# Minibinder designs against a DUF302 domain-containing protein from Planococcaceae

Target sequence: MNTYIKETTKTRNEAIQAIEISLQQAKFGVLWNFDLSAKLEEKGVQPPAPYTVLEVCKPSIAANVLNESLLAGAFLPCKIVVYEEDEVIKIAMPLPTKLMEGFDNERILTEVKEAEQQLIRCIDQAAD

Starting binder sequence: GLSKEELLQEIAEAKAILFAIIDIAENEDVSPEQARKLKRIGERALSIYRSAVREVEGRLSEVQVEYLRQDADIFQIFLDAMAN

Predicted complex (target, then binder):
Amino acid sequence: MNTYIKETTKTRNEAIQAIEISLQQAKFGVLWNFDLSAKLEEKGVQPPAPYTVLEVCKPSIAANVLNESLLAGAFLPCKIVVYEEDEVIKIAMPLPTKLMEGFDNERILTEVKEAEQQLIRCIDQAAD
Amino acid sequence: GLSKEELLQEIAEAKAILFAIIDIAENEDVSPEQARKLKRIGERALSIYRSAVREVEGRLSEVQVEYLRQDADIFQIFLDAMAN
Repeated sequence: MNTYIKETTKTRNEAIQAIEISLQQAKFGVLWNFDLSAKLEEKGVQPPAPYTVLEVCKPSIAANVLNESLLAGAFLPCKIVVYEEDEVIKIAMPLPTKLMEGFDNERILTEVKEAEQQLIRCIDQAAD
Repeated sequence: GLSKEELLQEIAEAKAILFAIIDIAENEDVSPEQARKLKRIGERALSIYRSAVREVEGRLSEVQVEYLRQDADIFQIFLDAMAN
């Protein structure tokens, strides 16, 4: 599995609010909240579905990862998307451990595994 | 050609520039002239990013390629929306 996906009965806006709250409680910052579908509509492009991108960072973990390898920055920050598919709202995250497998560095994998576990709990809490 | 490591470094550096531009554009008062300059810098950084991704993607996993391509599309949409 390369992506964690959780369904919710919440609306997209409720799910975004819930995920931002759970992330804050876990000391993750939302560096960027980008309503991708709204931006496409402003440019006259019909998006396939409502779609928001959250770029998420815990600075201490990001710093530890970058201290081990600046190249890991190509796969930072963590990305969470909130979107509608088949009339269901989904919260999805490409798994940081899968993004970082190619670095062959146990310290990087330990840091991103910790972040991944915390983020999965945030997503589960937001989806409830 | 560049090594996998050199290409990933170019991607990381270009992404850092793009996030700095996003931060400035969203959190500071910028004049229309400053916004146009930031947009030009961002478009050049994104061009370098896309070129590096095209060159390295055959040496990356599927999830890595998807992540990088999605970021490129997101950055492009943001830059296209910046003031002309």

All structures and effects described here are model predictions that have not been verified by experiment.

## Y67F/Q70F

Predicted affinity was higher with Y67F/Q70F, and this design became the template. In binder helix 3, F67 gave up the tyrosine's hydrogen bonds to the target backbone, but still lay against target F75, K79 and L99 and added P94. F70 traded a hydrogen bond to target Y51 for nonpolar contact with L36, Y51 and V53. Better hydrophobic burial probably outweighed the lost bonds.

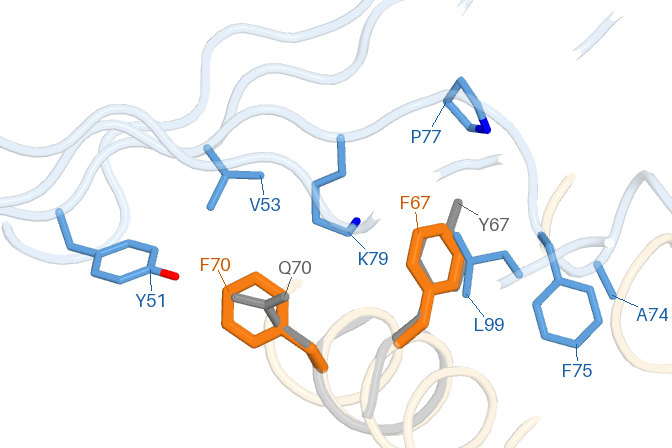
Y67F/Q70F near target Y51, V53, F75 and K79, with old side chains gray, new ones orange and target residues blue. Each close-up shows one of several predicted models, with close polar atoms joined by dashes; only those that persist from model to model count as bonds in the text.

## Q64V/D71W/F75V/I77M

Q64V/D71W/F75V/I77M was predicted to be strongly deleterious, and no reliable complex emerged. In the template, Q64 hydrogen-bonded to the target L99 backbone, D71 formed a salt bridge with target K79, and binder F75 and I77 covered target W32 and F34, respectively. Any of these helix 3 changes could have been responsible.

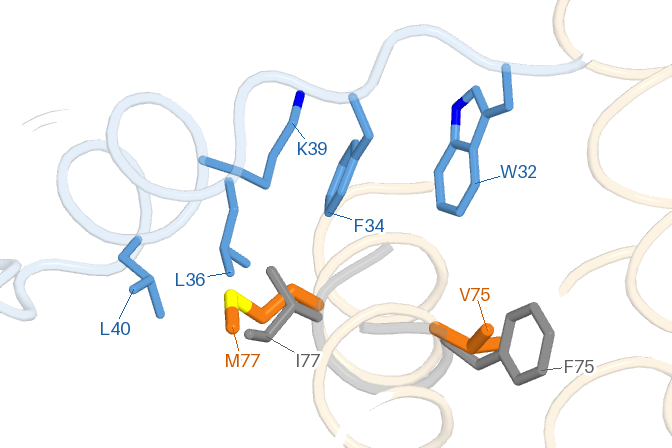
I77M and F75V laid onto the template's pose, near target W32, F34 and L40.

## A12L/D71Y

With A12L/D71Y, predicted affinity was much lower and the binder's placement was uncertain. A12, in helix 1, had sat against target G73, where leucine may not fit. Tyrosine at 71 also replaced the partner of target K79 with a bulky, uncharged ring.

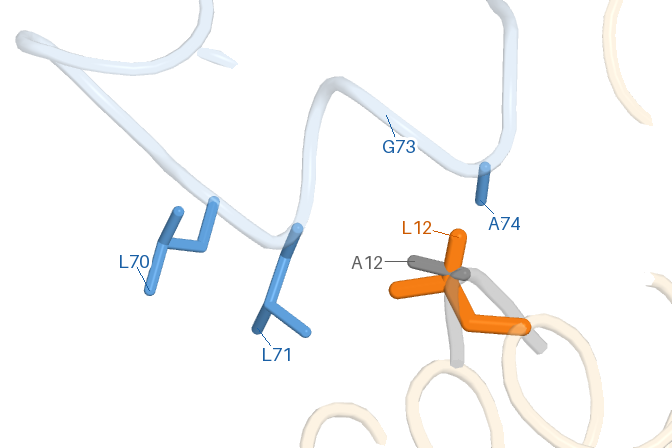
A12L beside target L71, G73 and A74.

## K15A/D80A

K15A/D80A lowered predicted affinity sharply. Binder K15 had donated hydrogen bonds to the backbone of target A74 and L76, which alanine could not do, and neighboring I11 lost its contact with A74. A80 still engaged target K43 through a backbone hydrogen bond, so the lysine seemed the likelier loss.

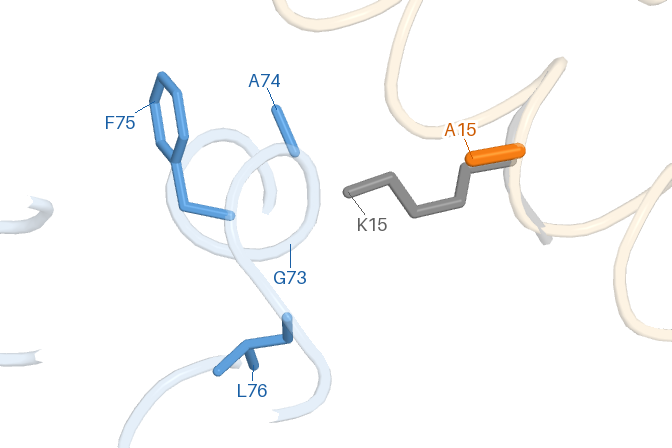
K15A near target A74 and L76.

## K15R/F19N/L68M/F78W

Predicted affinity was far lower for K15R/F19N/L68M/F78W. R15 gained a salt bridge with target E55, but lost the bond to A74 and approached the positive K79. N19 only grazed target E55 and P77, which phenylalanine had covered. M68 and W78 kept their partners, pointing tentatively to the helix 1 mutations.

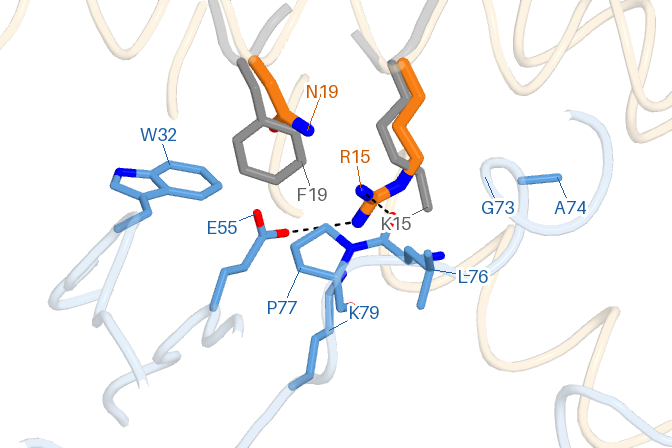
K15R and F19N near target E55, L76, P77 and K79.

## I11L/I77D

I11L/I77D was predicted to be highly deleterious, leaving no dependable binding mode. Binder I11 had touched target A74, and I77 had nestled among target F34, L36, K39 and L40. Burying aspartate in that largely nonpolar patch was plausibly costlier than exchanging isoleucine for leucine.

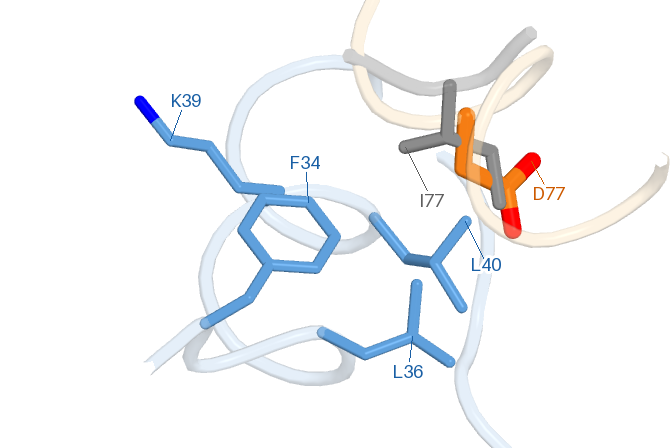
I77D among target F34, L36, K39 and L40.

## K15E/V63I/I74R/F75H

K15E/V63I/I74R/F75H gave much lower predicted affinity. E15 could not donate lysine's hydrogen bonds to the target backbone. R74 paired with target E55, but brought charge near K79 and onto the W32/F34/V53 surface that isoleucine had covered. I63 and H75 retained their contacts, making the charge changes the main suspects.

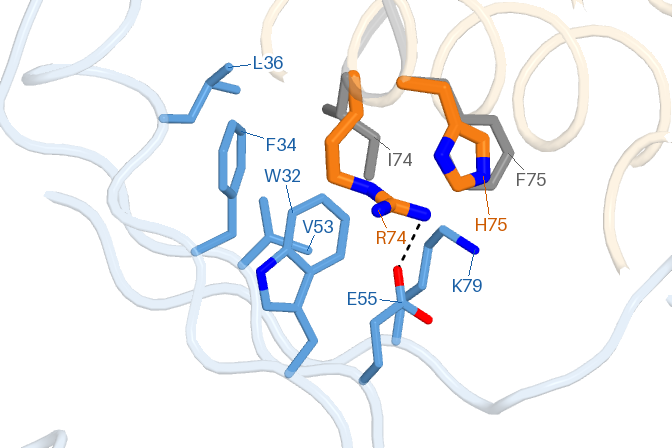
I74R and F75H near target W32, F34, E55 and K79.

## E5D/F19V/Q64R/F78L

A large drop in predicted affinity followed E5D/F19V/Q64R/F78L. V19 no longer reached target E55 and P77, and binder I11, A12 and I22 also lost contacts, suggesting that helix 1 had loosened. R64 kept the bond to the target L99 backbone while extending toward G102 and F103. D5 and L78 held the same partners as before.

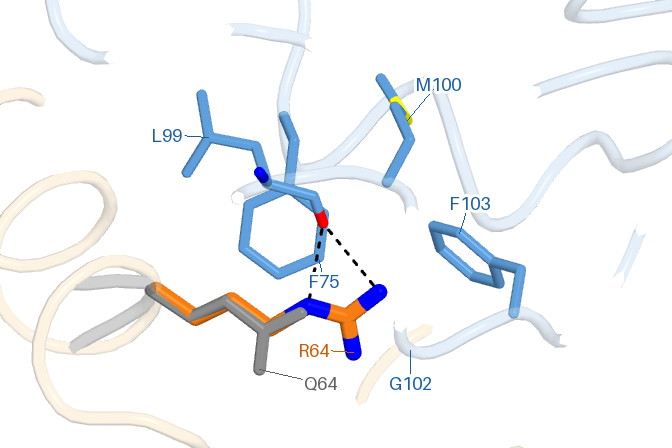
Q64R near target F75, L99, G102 and F103.

## K15E/E26L

For K15E/E26L, predicted affinity was far lower, and the model could not settle on a complex. Both mutations removed hydrogen-bonding groups from helix 1: K15 had bonded to the target A74 and L76 backbone, and E26 to target W32. Backbone carbonyls would also be expected to repel glutamate.

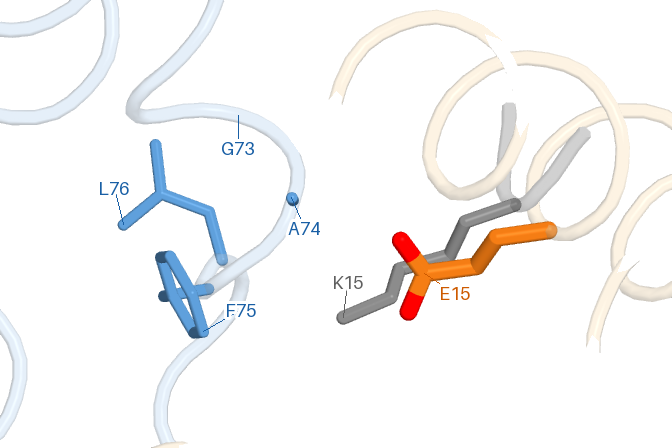
K15E near target A74 and L76.

## Q64I/F78V

Q64I/F78V was strongly deleterious in the prediction, with no trustworthy placement. Isoleucine lacks the amide that probably linked binder Q64 to the target L99 backbone, and valine offers much less surface than F78 had presented to target W32 and F34.

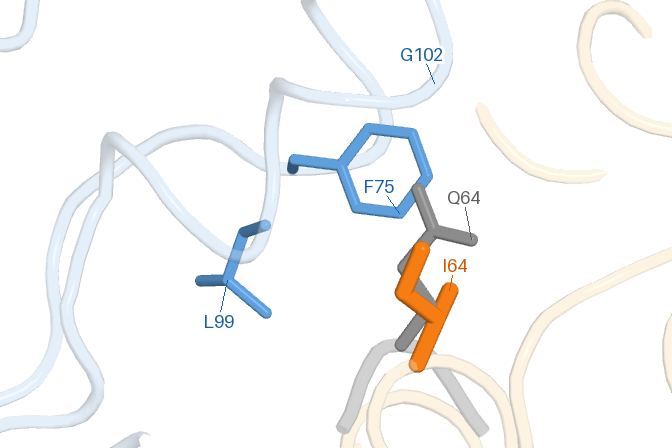
Q64I near target F75 and L99.

## I74L/I77V

I74L/I77V was predicted to be neutral and was not carried forward. L74 still met target W32, F34, L36 and V53, and V77 preserved all of isoleucine's partners. This hydrophobic face appeared to tolerate modest changes in aliphatic shape.

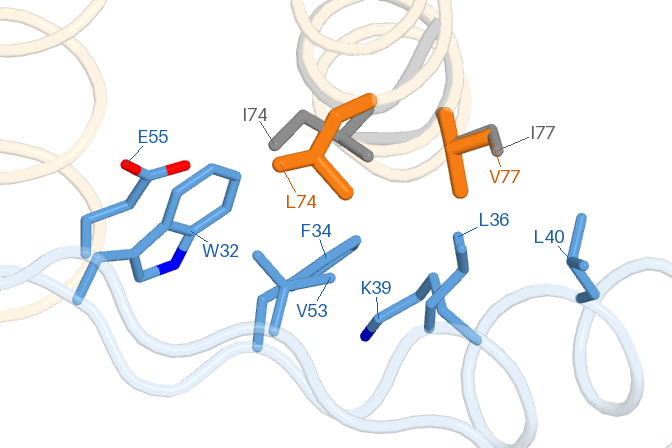
I74L/I77V against target W32, F34, L36 and L40.

## Q64S/D71W

Predicted affinity fell steeply with Q64S/D71W, and the complex was poorly defined. Serine was probably too short to replace glutamine against target F75 and L99. Tryptophan removed the salt bridge to target K79 and may have crowded the site, as in the earlier designs with an aromatic residue at 71.

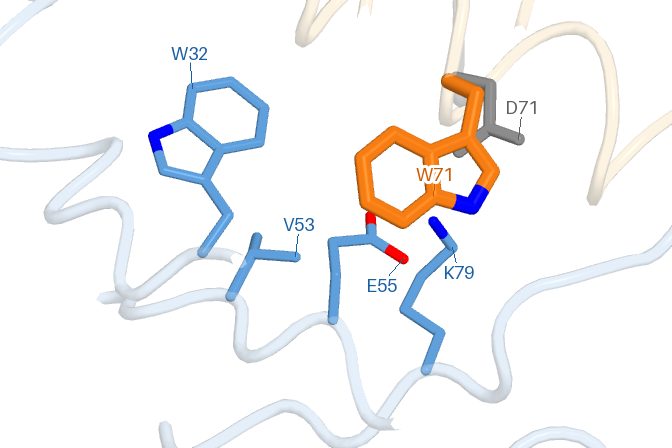
D71W laid onto the template's pose, near target E55 and K79.

## Q9L/I77V

Q9L/I77V was predicted to be beneficial and became the new template. Both residues kept their partners, but position 9 in helix 1 now offered target L71 a fully nonpolar side chain. Since I77V had appeared in a neutral design, Q9L was the likelier contributor, though it was never tried alone.

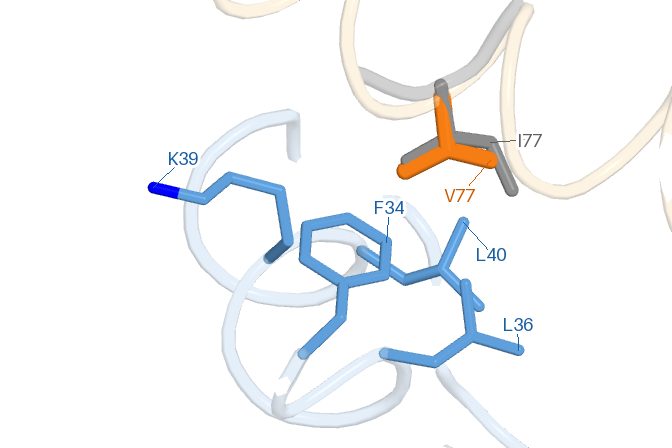
I77V among target F34, L36, K39 and L40.

## I22V/E43K/Y49L/V63A

I22V/E43K/Y49L/V63A raised predicted affinity, and all four mutations entered the template. V22 stayed against target W32, which binder F19 now also reached. A63 kept target N2 but lost K98 and L99. Binder positions 43 and 49, in helix 2, made no lasting target contact before or after. The contacts did not clearly explain the gain.

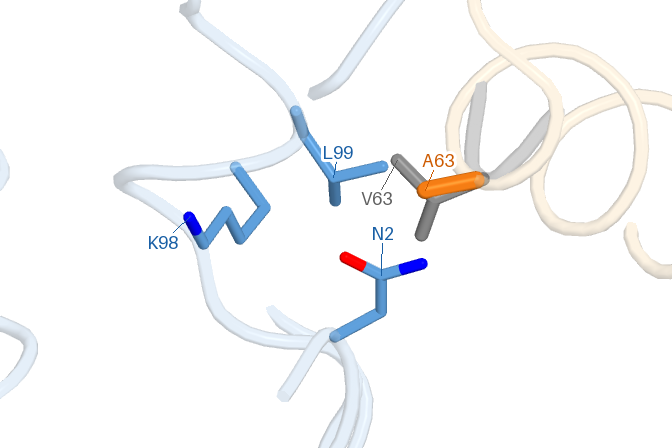
V63A near target N2, K98 and L99.

## P32D/I74V

P32D/I74V left predicted affinity about unchanged, so the template stayed. Binder position 32, in helix 2, remained outside the interface. V74 lost target V53 but kept W32 and F34, again suggesting some latitude in aliphatic size.

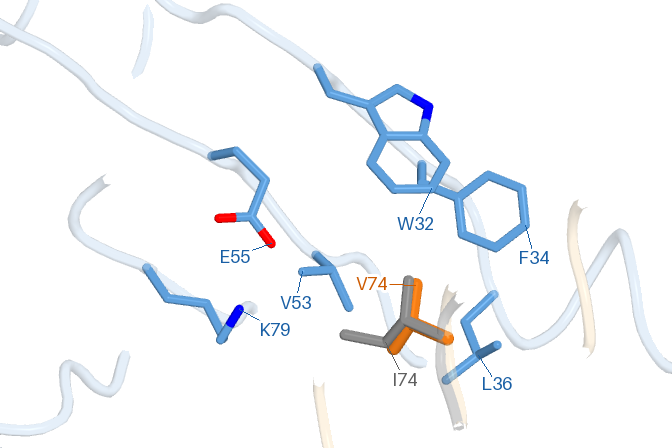
I74V near target W32, F34 and V53.

## E26D/D71S

Predicted affinity was lower with E26D/D71S. The shorter D26 lost the hydrogen bond to target W32. S71 relieved the close approach to the like-charged target E55, but reduced the K79 salt bridge to a hydrogen bond. Either weakened interaction could have accounted for the decline.

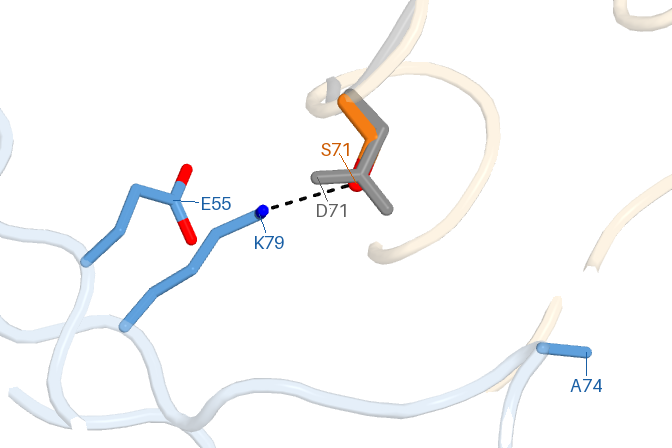
D71S near target E55 and K79.

## A63G/D71R

A63G/D71R was predicted to be deleterious. R71 switched its salt bridge to target E55 and bonded to the L76 and P77 backbone, but placed positive charge beside K79. G63 lost target N2, and glycine tends to destabilize helices. The new polar contacts apparently did not offset these costs.

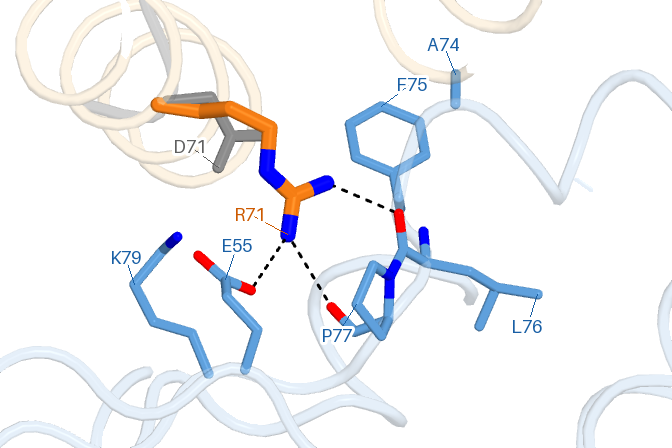
D71R near target E55, L76, P77 and K79.

## K15R/A81K

K15R/A81K yielded much lower predicted affinity. R15 retained lysine's bonds to the target backbone and added G73, but again lay near target K79. K81 left alanine's partner, target K39, for E42 and K43. Binder F19 and F67 lost target W32 and P94, respectively. Charge repulsion and shifted packing may have outweighed the added bonds.

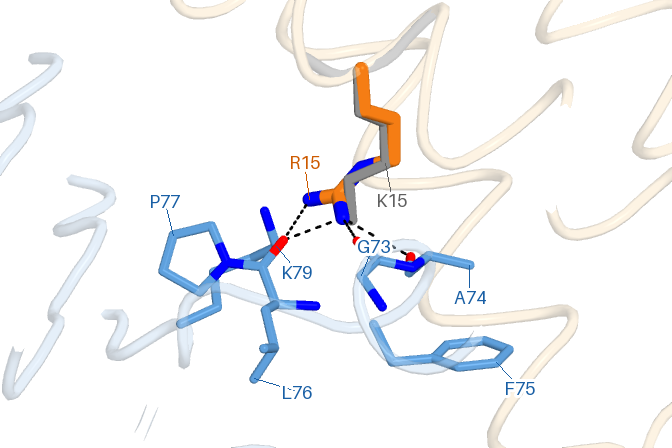
K15R near target G73, A74, L76 and K79.

## Final design

The best design combined Q9L/I22V/E43K/Y49L/V63A/Y67F/Q70F/I77V. Its predicted affinity was far higher than that of the starting binder, and its interface was modelled with confidence.

Final sequence: GLSKEELLLEIAEAKAILFAIVDIAENEDVSPEQARKLKRIGKRALSILRSAVREVEGRLSEAQVEFLRFDADIFQVFLDAMAN

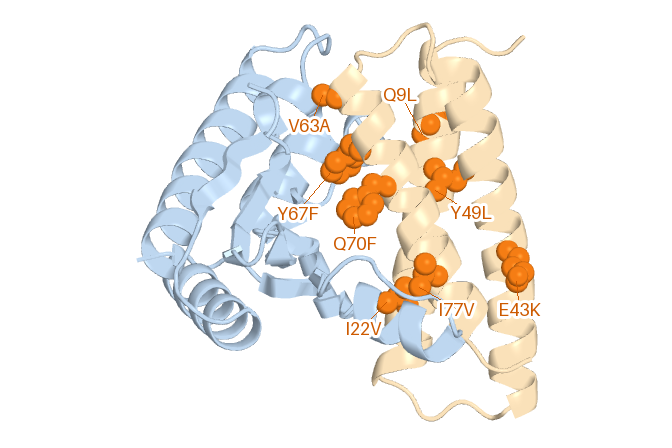
The final complex, with the target pale blue, the binder pale orange and side chains that differ from the start as orange spheres.

## What the predictions favor

The predictions favor a largely hydrophobic face on binder helices 1 and 3. Phenylalanines at 67 and 70 suit the target surface around Y51, V53, F75 and L99. Aliphatic residues at 74 and 77, down to valine, suit the patch around target W32, F34 and L36, flanked by binder F19, F75 and F78. Leucine at 9 suits target L71, and small residues suffice at 22 and 63.

The favored polar residues are K15 for the target A74 and L76 backbone, E26 for W32, Q64 for the L99 backbone and D71 for K79. Every design that replaced one had lower predicted affinity, although each carried other mutations too.

The predictions argue against charge at 74 or 77, aromatic bulk at 71, shrinking F19 or F78, and arginine near target K79, even where it adds hydrogen bonds or a salt bridge.